An arginine, long and positively charged, stood among the alanines of a helix at the binding site on the target, ATP-dependent dethiobiotin synthetase BioD 1.

Target sequence: MSKRYFVTGTDTEVGKTVASCALLQAAKAAGYRTAGYKPVASGSEKTPEGLRNSDALALQRNSSLQLDYATVNPYTFAEPTSPHIISAQEGRPIESLVMSAGLRALEQQADWVLVEGAGGWFTPLSDTFTFADWVTQEQLPVILVVGVKLGCINHAMLTAQVIQHAGLTLAGWVANDVTPPGKRHAEYMTTLTRMIPAPLLGEIPWLAENPENAATGKYINLALL

Starting minibinder, 85 residues: MSKKRKILKEIIEFLEDLLDYLDDKGDGADNSAAKLFLRIMLKQAKAYYKRSSDDDDDGVDKGLDFIEDMAELFARYLKQKRRRR

Computed backbone of the complex, before any changes:
Amino acid sequence: MSKRYFVTGTDTEVGKTVASCALLQAAKAAGYRTAGYKPVASGSEKTPEGLRNSDALALQRNSSLQLDYATVNPYTFAEPTSPHIISAQEGRPIESLVMSAGLRALEQQADWVLVEGAGGWFTPLSDTFTFADWVTQEQLPVILVVGVKLGCINHAMLTAQVIQHAGLTLAGWVANDVTPPGKRHAEYMTTLTRMIPAPLLGEIPWLAENPENAATGKYINLALL
Amino acid sequence: MSKKRKILKEIIEFLEDLLDYLDDKGDGADNSAAKLFLRIMLKQAKAYYKRSSDDDDDGVDKGLDFIEDMAELFARYLKQKRRRR
């Protein structure tokens, strides 16, 4: 049976994709057949081949398997807004059946699957269904990505508590330095490490250029998973 | 062709016919999830069929197990959809 992990973040734009790429690289270096899965993406660009989301493309590139785009990303929307809004506007409801079917298909090929969320833990997918609901239905162990910045301690604790309240495993967390380290960076890391009830899998330093294309697997201690 | 391999082939052909039927009915919201589901299911089932041979029941068994798992997933989805308020 494949190892499966869901990557969530403390907020939008905290580096979920940077951390996901690092995790995929570490798993590939450990000898796994890896696949990244972005079931739902908003904020995509038109190309001759259709809509393409930059997060999904990064997961595709960092998978050890050669996966076509639709296998990585079954639901994509051009407008960068909440999925429940744009899916309703376009008359393309996001269905848990499709999200789960795509995951099952990847598990036939991969022994290590990383599923990346959209936005934060409670991102709505419809008026009655959130990404958190789907992760709970699938019983995925969760990796929390913390963008280290002012306010992140509060968001990390809120997110960690609701994941555990749902009865899910918080398998680990990844620190992502979203800016060059500030004056209190060390104290933030000490506090987060003490308060998050899961192992710190690694810290990805601030990288000035193209962190999703960089060799970042070295910052992850996959053995802690 | 082994009996199991023939059964897998017949299931794939049935699912292809069902997808063609849904494509002919046009795009309703309810149909779009079913079509996406069938395309995902067919792609992987066909991959198992192509990797199998008359002497290799393991690939066929995995294909049939995958189809059973997908059918259970779909049945659960339909039950939940009928009970939503």

All structures and effects on binding were computed with a model rather than measured.

That arginine, Arg104, lay against the binder's Phe66 and Met70. Beside it, the target's Leu97, Val98 and Ala101 formed a nonpolar patch, covered by Leu36, Phe37 and Ile40 from the binder's second helix and Met70, Leu73 and Phe74 from its third. Each mutant was compared with the parent, meaning the best design up to that point.

For F37Y with F66T, predicted binding to the target was far lower. In the parent, Phe37 had rested on the target's Leu97 and Ala101, and Phe66 on its Arg104, Ala105 and Gln108. The mutant could not be placed reliably. Burying a hydroxyl at one position and removing a ring at the other were both plausible causes.

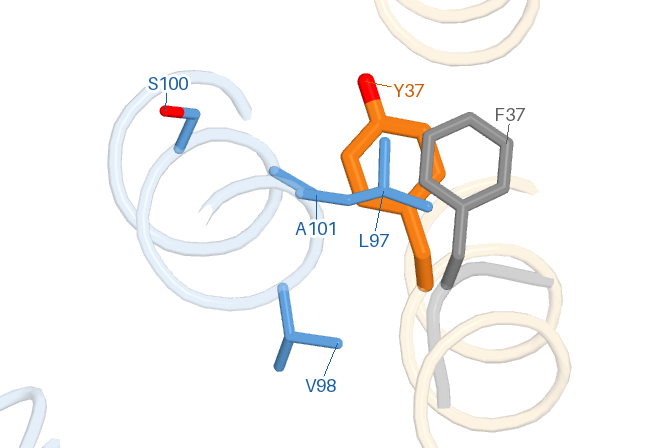
F37Y overlaid on the parent's pose, with the old side chain gray, the new one orange, and target Leu97, Val98, Ser100 and Ala101 blue. Only one of the repeated predictions is pictured each time, with dashes for its possible hydrogen bonds; only those that persist from model to model count as bonds in the text.

In the model, Q44H with M70V appeared to compromise binding. Binder residue 44 traded the target's Gln108 for Ala105, while the shorter Val70 kept target Ala101 but no longer reached Arg104. Other contacts shifted too, and the binder's Lys43 lost its hydrogen bond to target Thr71, suggesting an altered fit.

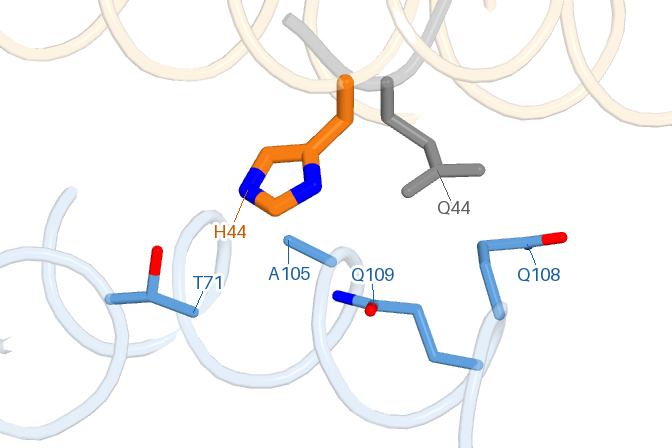
Q44H beside target Thr71, Ala105, Gln108 and Gln109.

Introduced together, K43H, Y48T and R84N gave a reduced predicted affinity. The binder's Lys43 had formed a salt bridge with target Asp68 and a hydrogen bond to Thr71, and its Tyr48 had hydrogen-bonded to target Gln108. His43 and Thr48 hardly reached those partners, and loop residue 84 had no lasting contact in either form. A new hydrogen bond from binder Gln44 to target Gln109 apparently did not compensate.

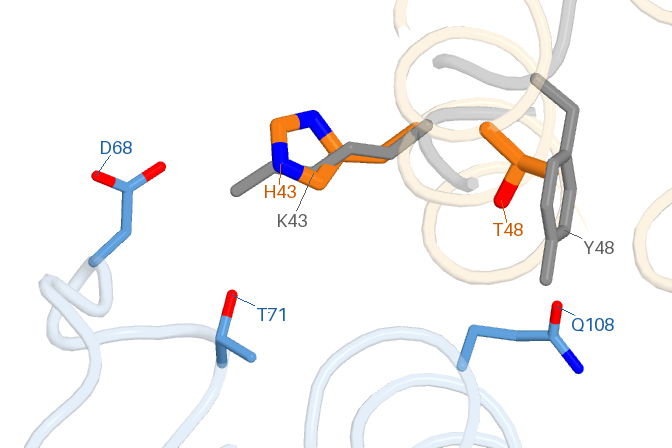
K43H and Y48T with target Asp68, Thr71 and Gln108.

L36V, F37L and F66N seemed to diminish computed affinity greatly. The binder's Leu36 had leaned on target Tyr75 and Val98, so, with both phenylalanines replaced, every mutation shrank a hydrophobic interface residue. No trustworthy complex emerged. Lost packing was a likely cause, though it could not be assigned to one position.

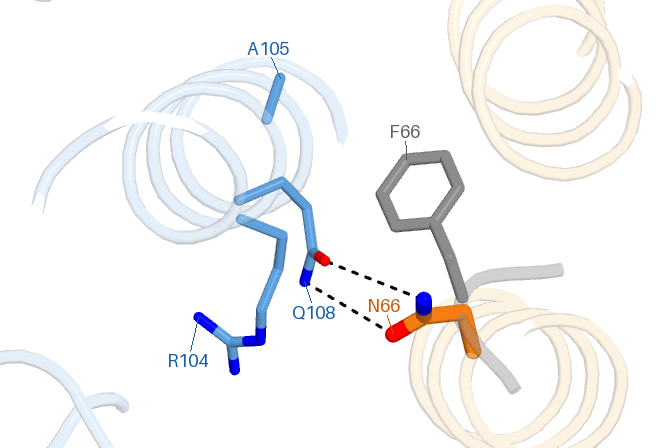
F66N with target Arg104, Ala105 and Gln108.

The L36M, L73A, Y77R mutant, set against the parent, was predicted to be a much weaker binder. The parent's Leu73 had covered target Leu97, Ser100 and Ala101, while its Tyr77 lay on Leu97 and hydrogen-bonded to Glu95. Alanine and arginine might have left that surface poorly covered, but the mutant's placement was too uncertain to tell.

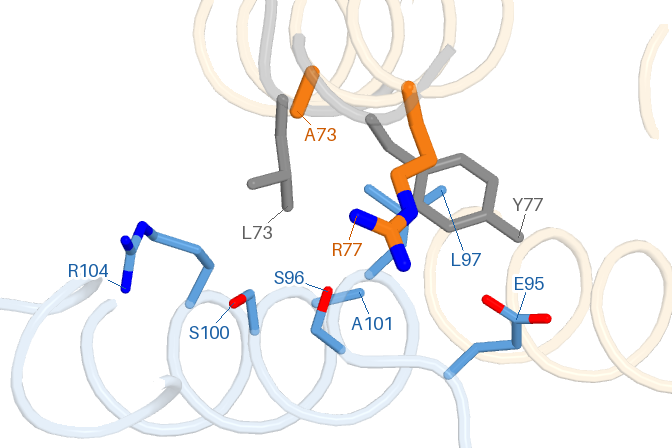
Y77R and L73A with target Glu95, Leu97, Ser100 and Ala101.

For S32Q, A47R and D69E together, modelled binding was higher. None of the original residues had touched the target consistently. Now Gln32 hydrogen-bonded to the backbone of target Gly91, Arg47 hydrogen-bonded to target Gln109, and Glu69 formed a salt bridge with target Arg104, despite the like charge of nearby Glu107. Longer polar side chains seemed to extend the rim while sparing the core. This mutant became the parent.

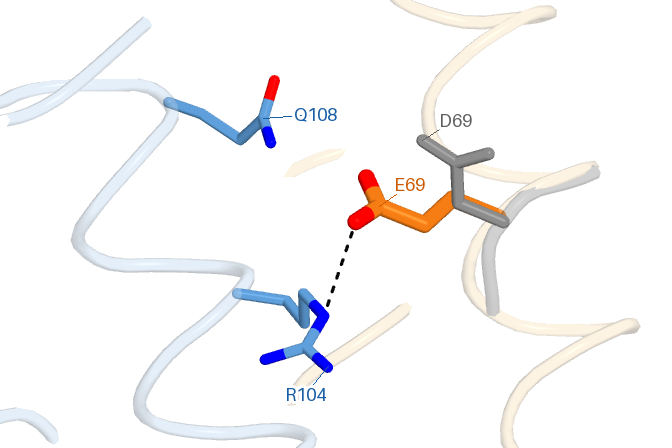
D69E beside target Arg104 and Gln108.

By the calculation, L36G with E69M appeared to compromise binding severely. Gly36 only grazed target Val98, and Met69 still lay against target Arg104 but could not pair with its charge. The binder's Ala29 and Phe66 also lost packing. The missing salt bridge may have mattered, as may glycine's tendency to loosen a helix.

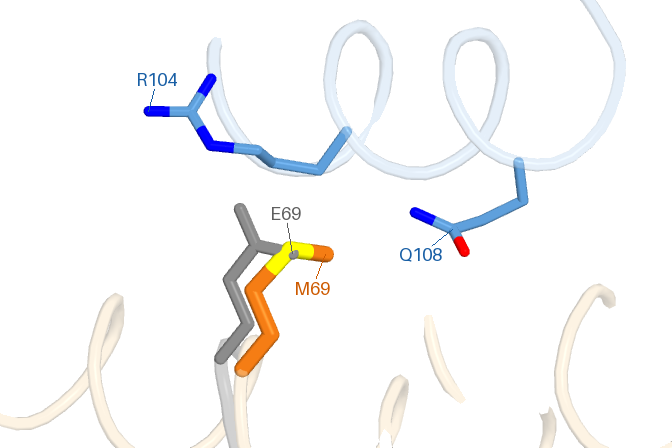
E69M beside target Arg104 and Gln108.

Placed in the binder, L36M and M41L improved the expected affinity. Met36 kept leucine's contacts with target Tyr75 and Val98 and added Pro74, as a longer, flexible chain could. Binder residue 41 had no persistent target contact before or after, though an indirect contribution remained possible. The gain came even as binder Asp30 neared the like charge of target Glu95. Both mutations were carried forward.

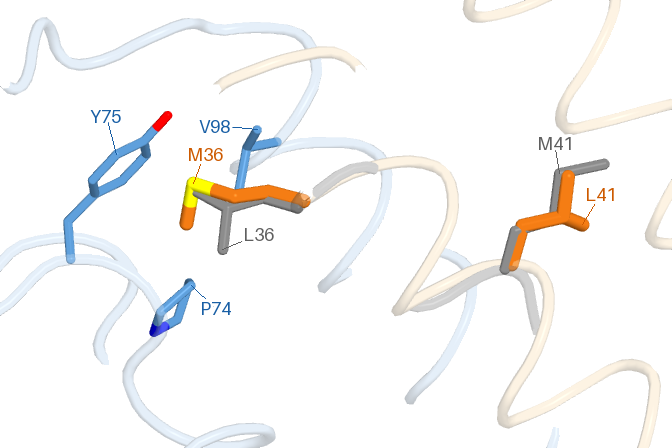
L36M and M41L with target Pro74, Tyr75 and Val98.

A29P, M36A and Q80R seemed to leave predicted affinity about intact, and the parent was kept. Pro29 rested on target Pro93 as alanine had, while Ala36 retained only target Val98. Arg80 settled against target Gln137, which glutamine had merely brushed, and binder Lys81 lost a salt bridge to target Glu95. Either the new contact offset the losses, or methionine's reach was dispensable.

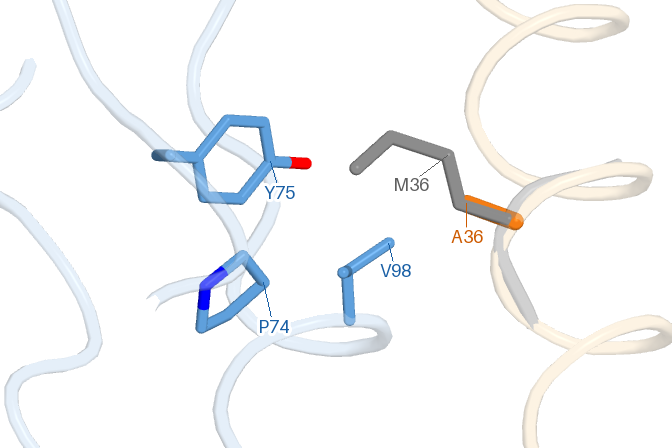
M36A with target Pro74, Tyr75 and Val98.

Compared with the parent, the F37Y, Q44F mutant was a weaker binder in the model. Phe44 spread beyond target Gln108 onto Ala105 and Gln109, but Tyr37 held target Leu97 while losing Ala101. The binder's Gln32, Ile40 and Phe66 also shed contacts. A hydroxyl again looked ill suited to the nonpolar patch, although F37Y was never tested alone.

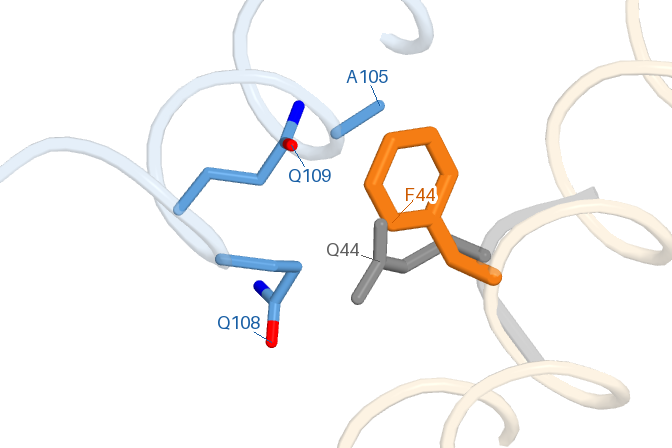
Q44F beside target Ala105, Gln108 and Gln109.

For Q44A, L73V and Y77S, computed binding was lower. Ala44 let go of target Gln108, and Val73 touched target Ser100 and Arg104 but no longer Leu97 or Ala101. Ser77 kept target Leu97 while losing Glu95. The smaller side chains probably could not span the same gaps.

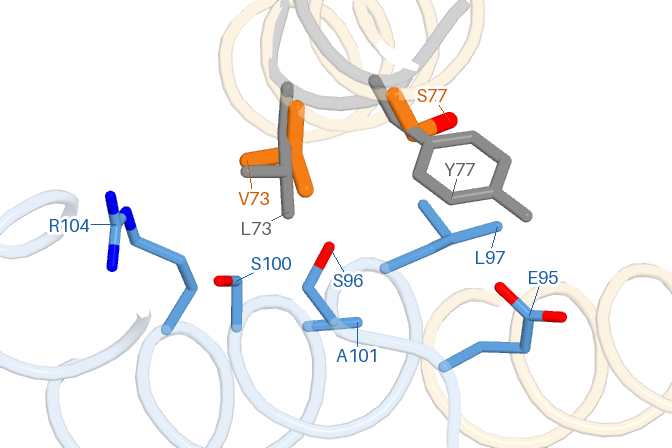
L73V and Y77S with target Glu95, Leu97, Ser100, Ala101 and Arg104.

In the prediction, A29P with A33T appeared roughly neutral, so neither was retained. Pro29 and Thr33 met the target's Pro93 and Glu95, respectively, just as the alanines had. The hydrogen bond from binder Gln32 to target Gly91 disappeared, which suggested that it had contributed little.

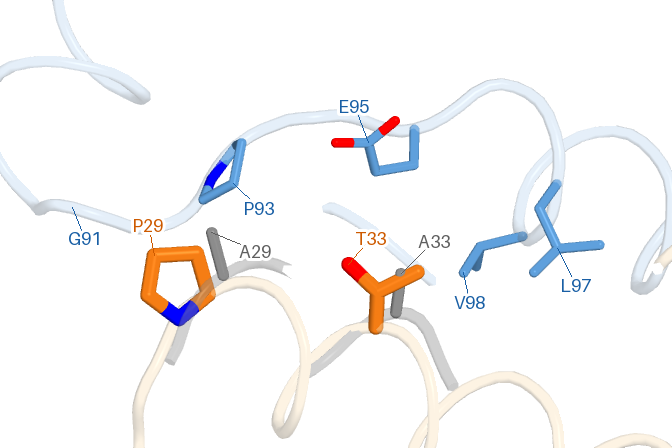
A33T and A29P with target Gly91, Pro93 and Glu95.

Built into the parent, M36E and K43L compromised the modelled affinity. Glu36 kept target Val98 but left Pro74 and Tyr75, and Leu43 gave up the salt bridge to target Asp68. Both changes were plausibly costly, since one put a charge against a nonpolar surface and the other removed a charge that had a partner.

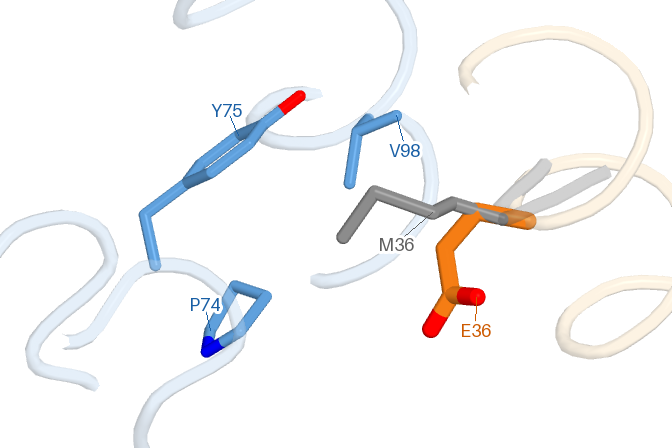
M36E with target Pro74, Tyr75 and Val98.

A29M, A33I and M70Q seemed to diminish predicted affinity sharply. The binder's alanines had sat against target Pro93 and Glu95, and its Met70 against Ala101 and Arg104. Crowding at the edge or a polar amide in the core could have been responsible, but no dependable arrangement was found to distinguish them.

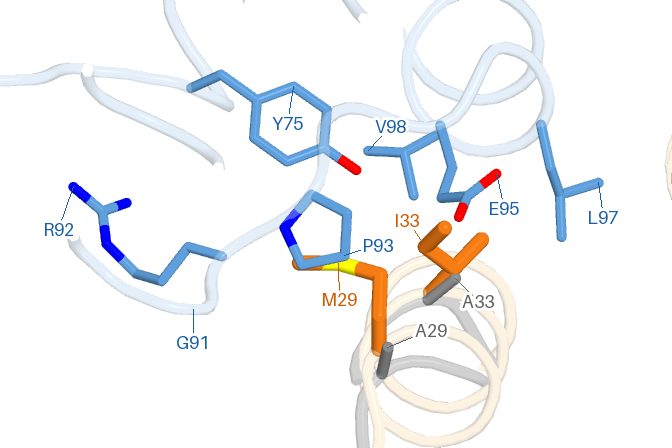
A29M and A33I overlaid on the parent's pose, near target Tyr75, Pro93, Glu95 and Val98.

The A33T, Y77W mutant was predicted to bind about as well as the parent, which stayed in place. Thr33 again met target Glu95. Trp77 reproduced tyrosine's packing on target Glu95 and Leu97 and its hydrogen bond to Glu95, presumably because both side chains combine a ring with a donor. Contacts from binder Gln32 to target Gly91 and from binder Met70 to target Arg104 lapsed without evident cost.

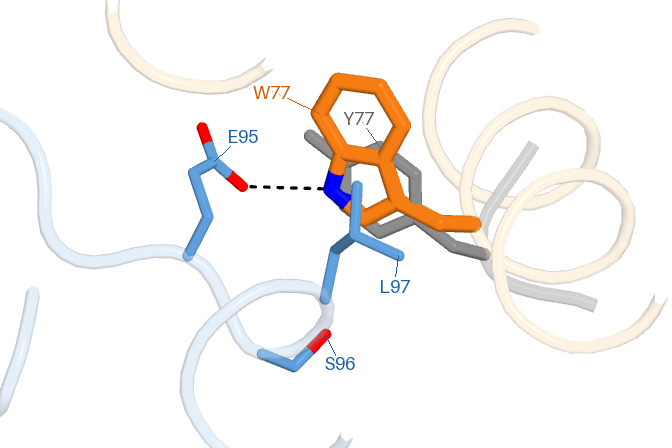
Y77W beside target Glu95, Ser96 and Leu97.

The best design overall carried S32Q, L36M, M41L, A47R and D69E. Its interface was modelled with confidence, and it was predicted to bind better than the starting design.

Final sequence: MSKKRKILKEIIEFLEDLLDYLDDKGDGADNQAAKMFLRILLKQAKRYYKRSSDDDDDGVDKGLDFIEEMAELFARYLKQKRRRR

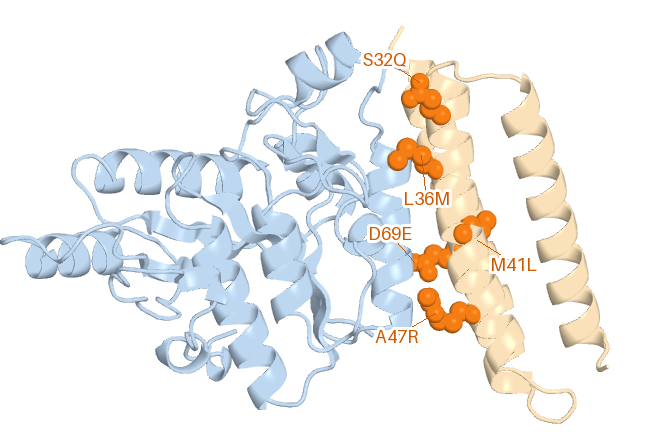
The final complex, with the target pale blue, the binder pale orange, and side chains that differ from the start as orange spheres.

The predictions favored a substantial hydrophobic core, with binder Phe37, Ile40, Phe66, Met70, Leu73 and Phe74 covering the target helix from Leu97 to Ala105. Around it they favored methionine at binder position 36, though alanine was tolerated in one combination, and an aromatic hydrogen-bond donor at 77. At the rim they favored polar side chains long enough to reach their partners: binder Lys43 for target Asp68, Arg47 for Gln109, Tyr48 for Gln108, and Glu69 for Arg104.

Because mutations always came in groups, these preferences remained inferences. Modest changes at binder positions 29 and 33 were tolerated. The predictions went against combinations that shrank the core or made it polar, put glycine or glutamate at 36, or removed the salt bridges to the target's Asp68 or Arg104.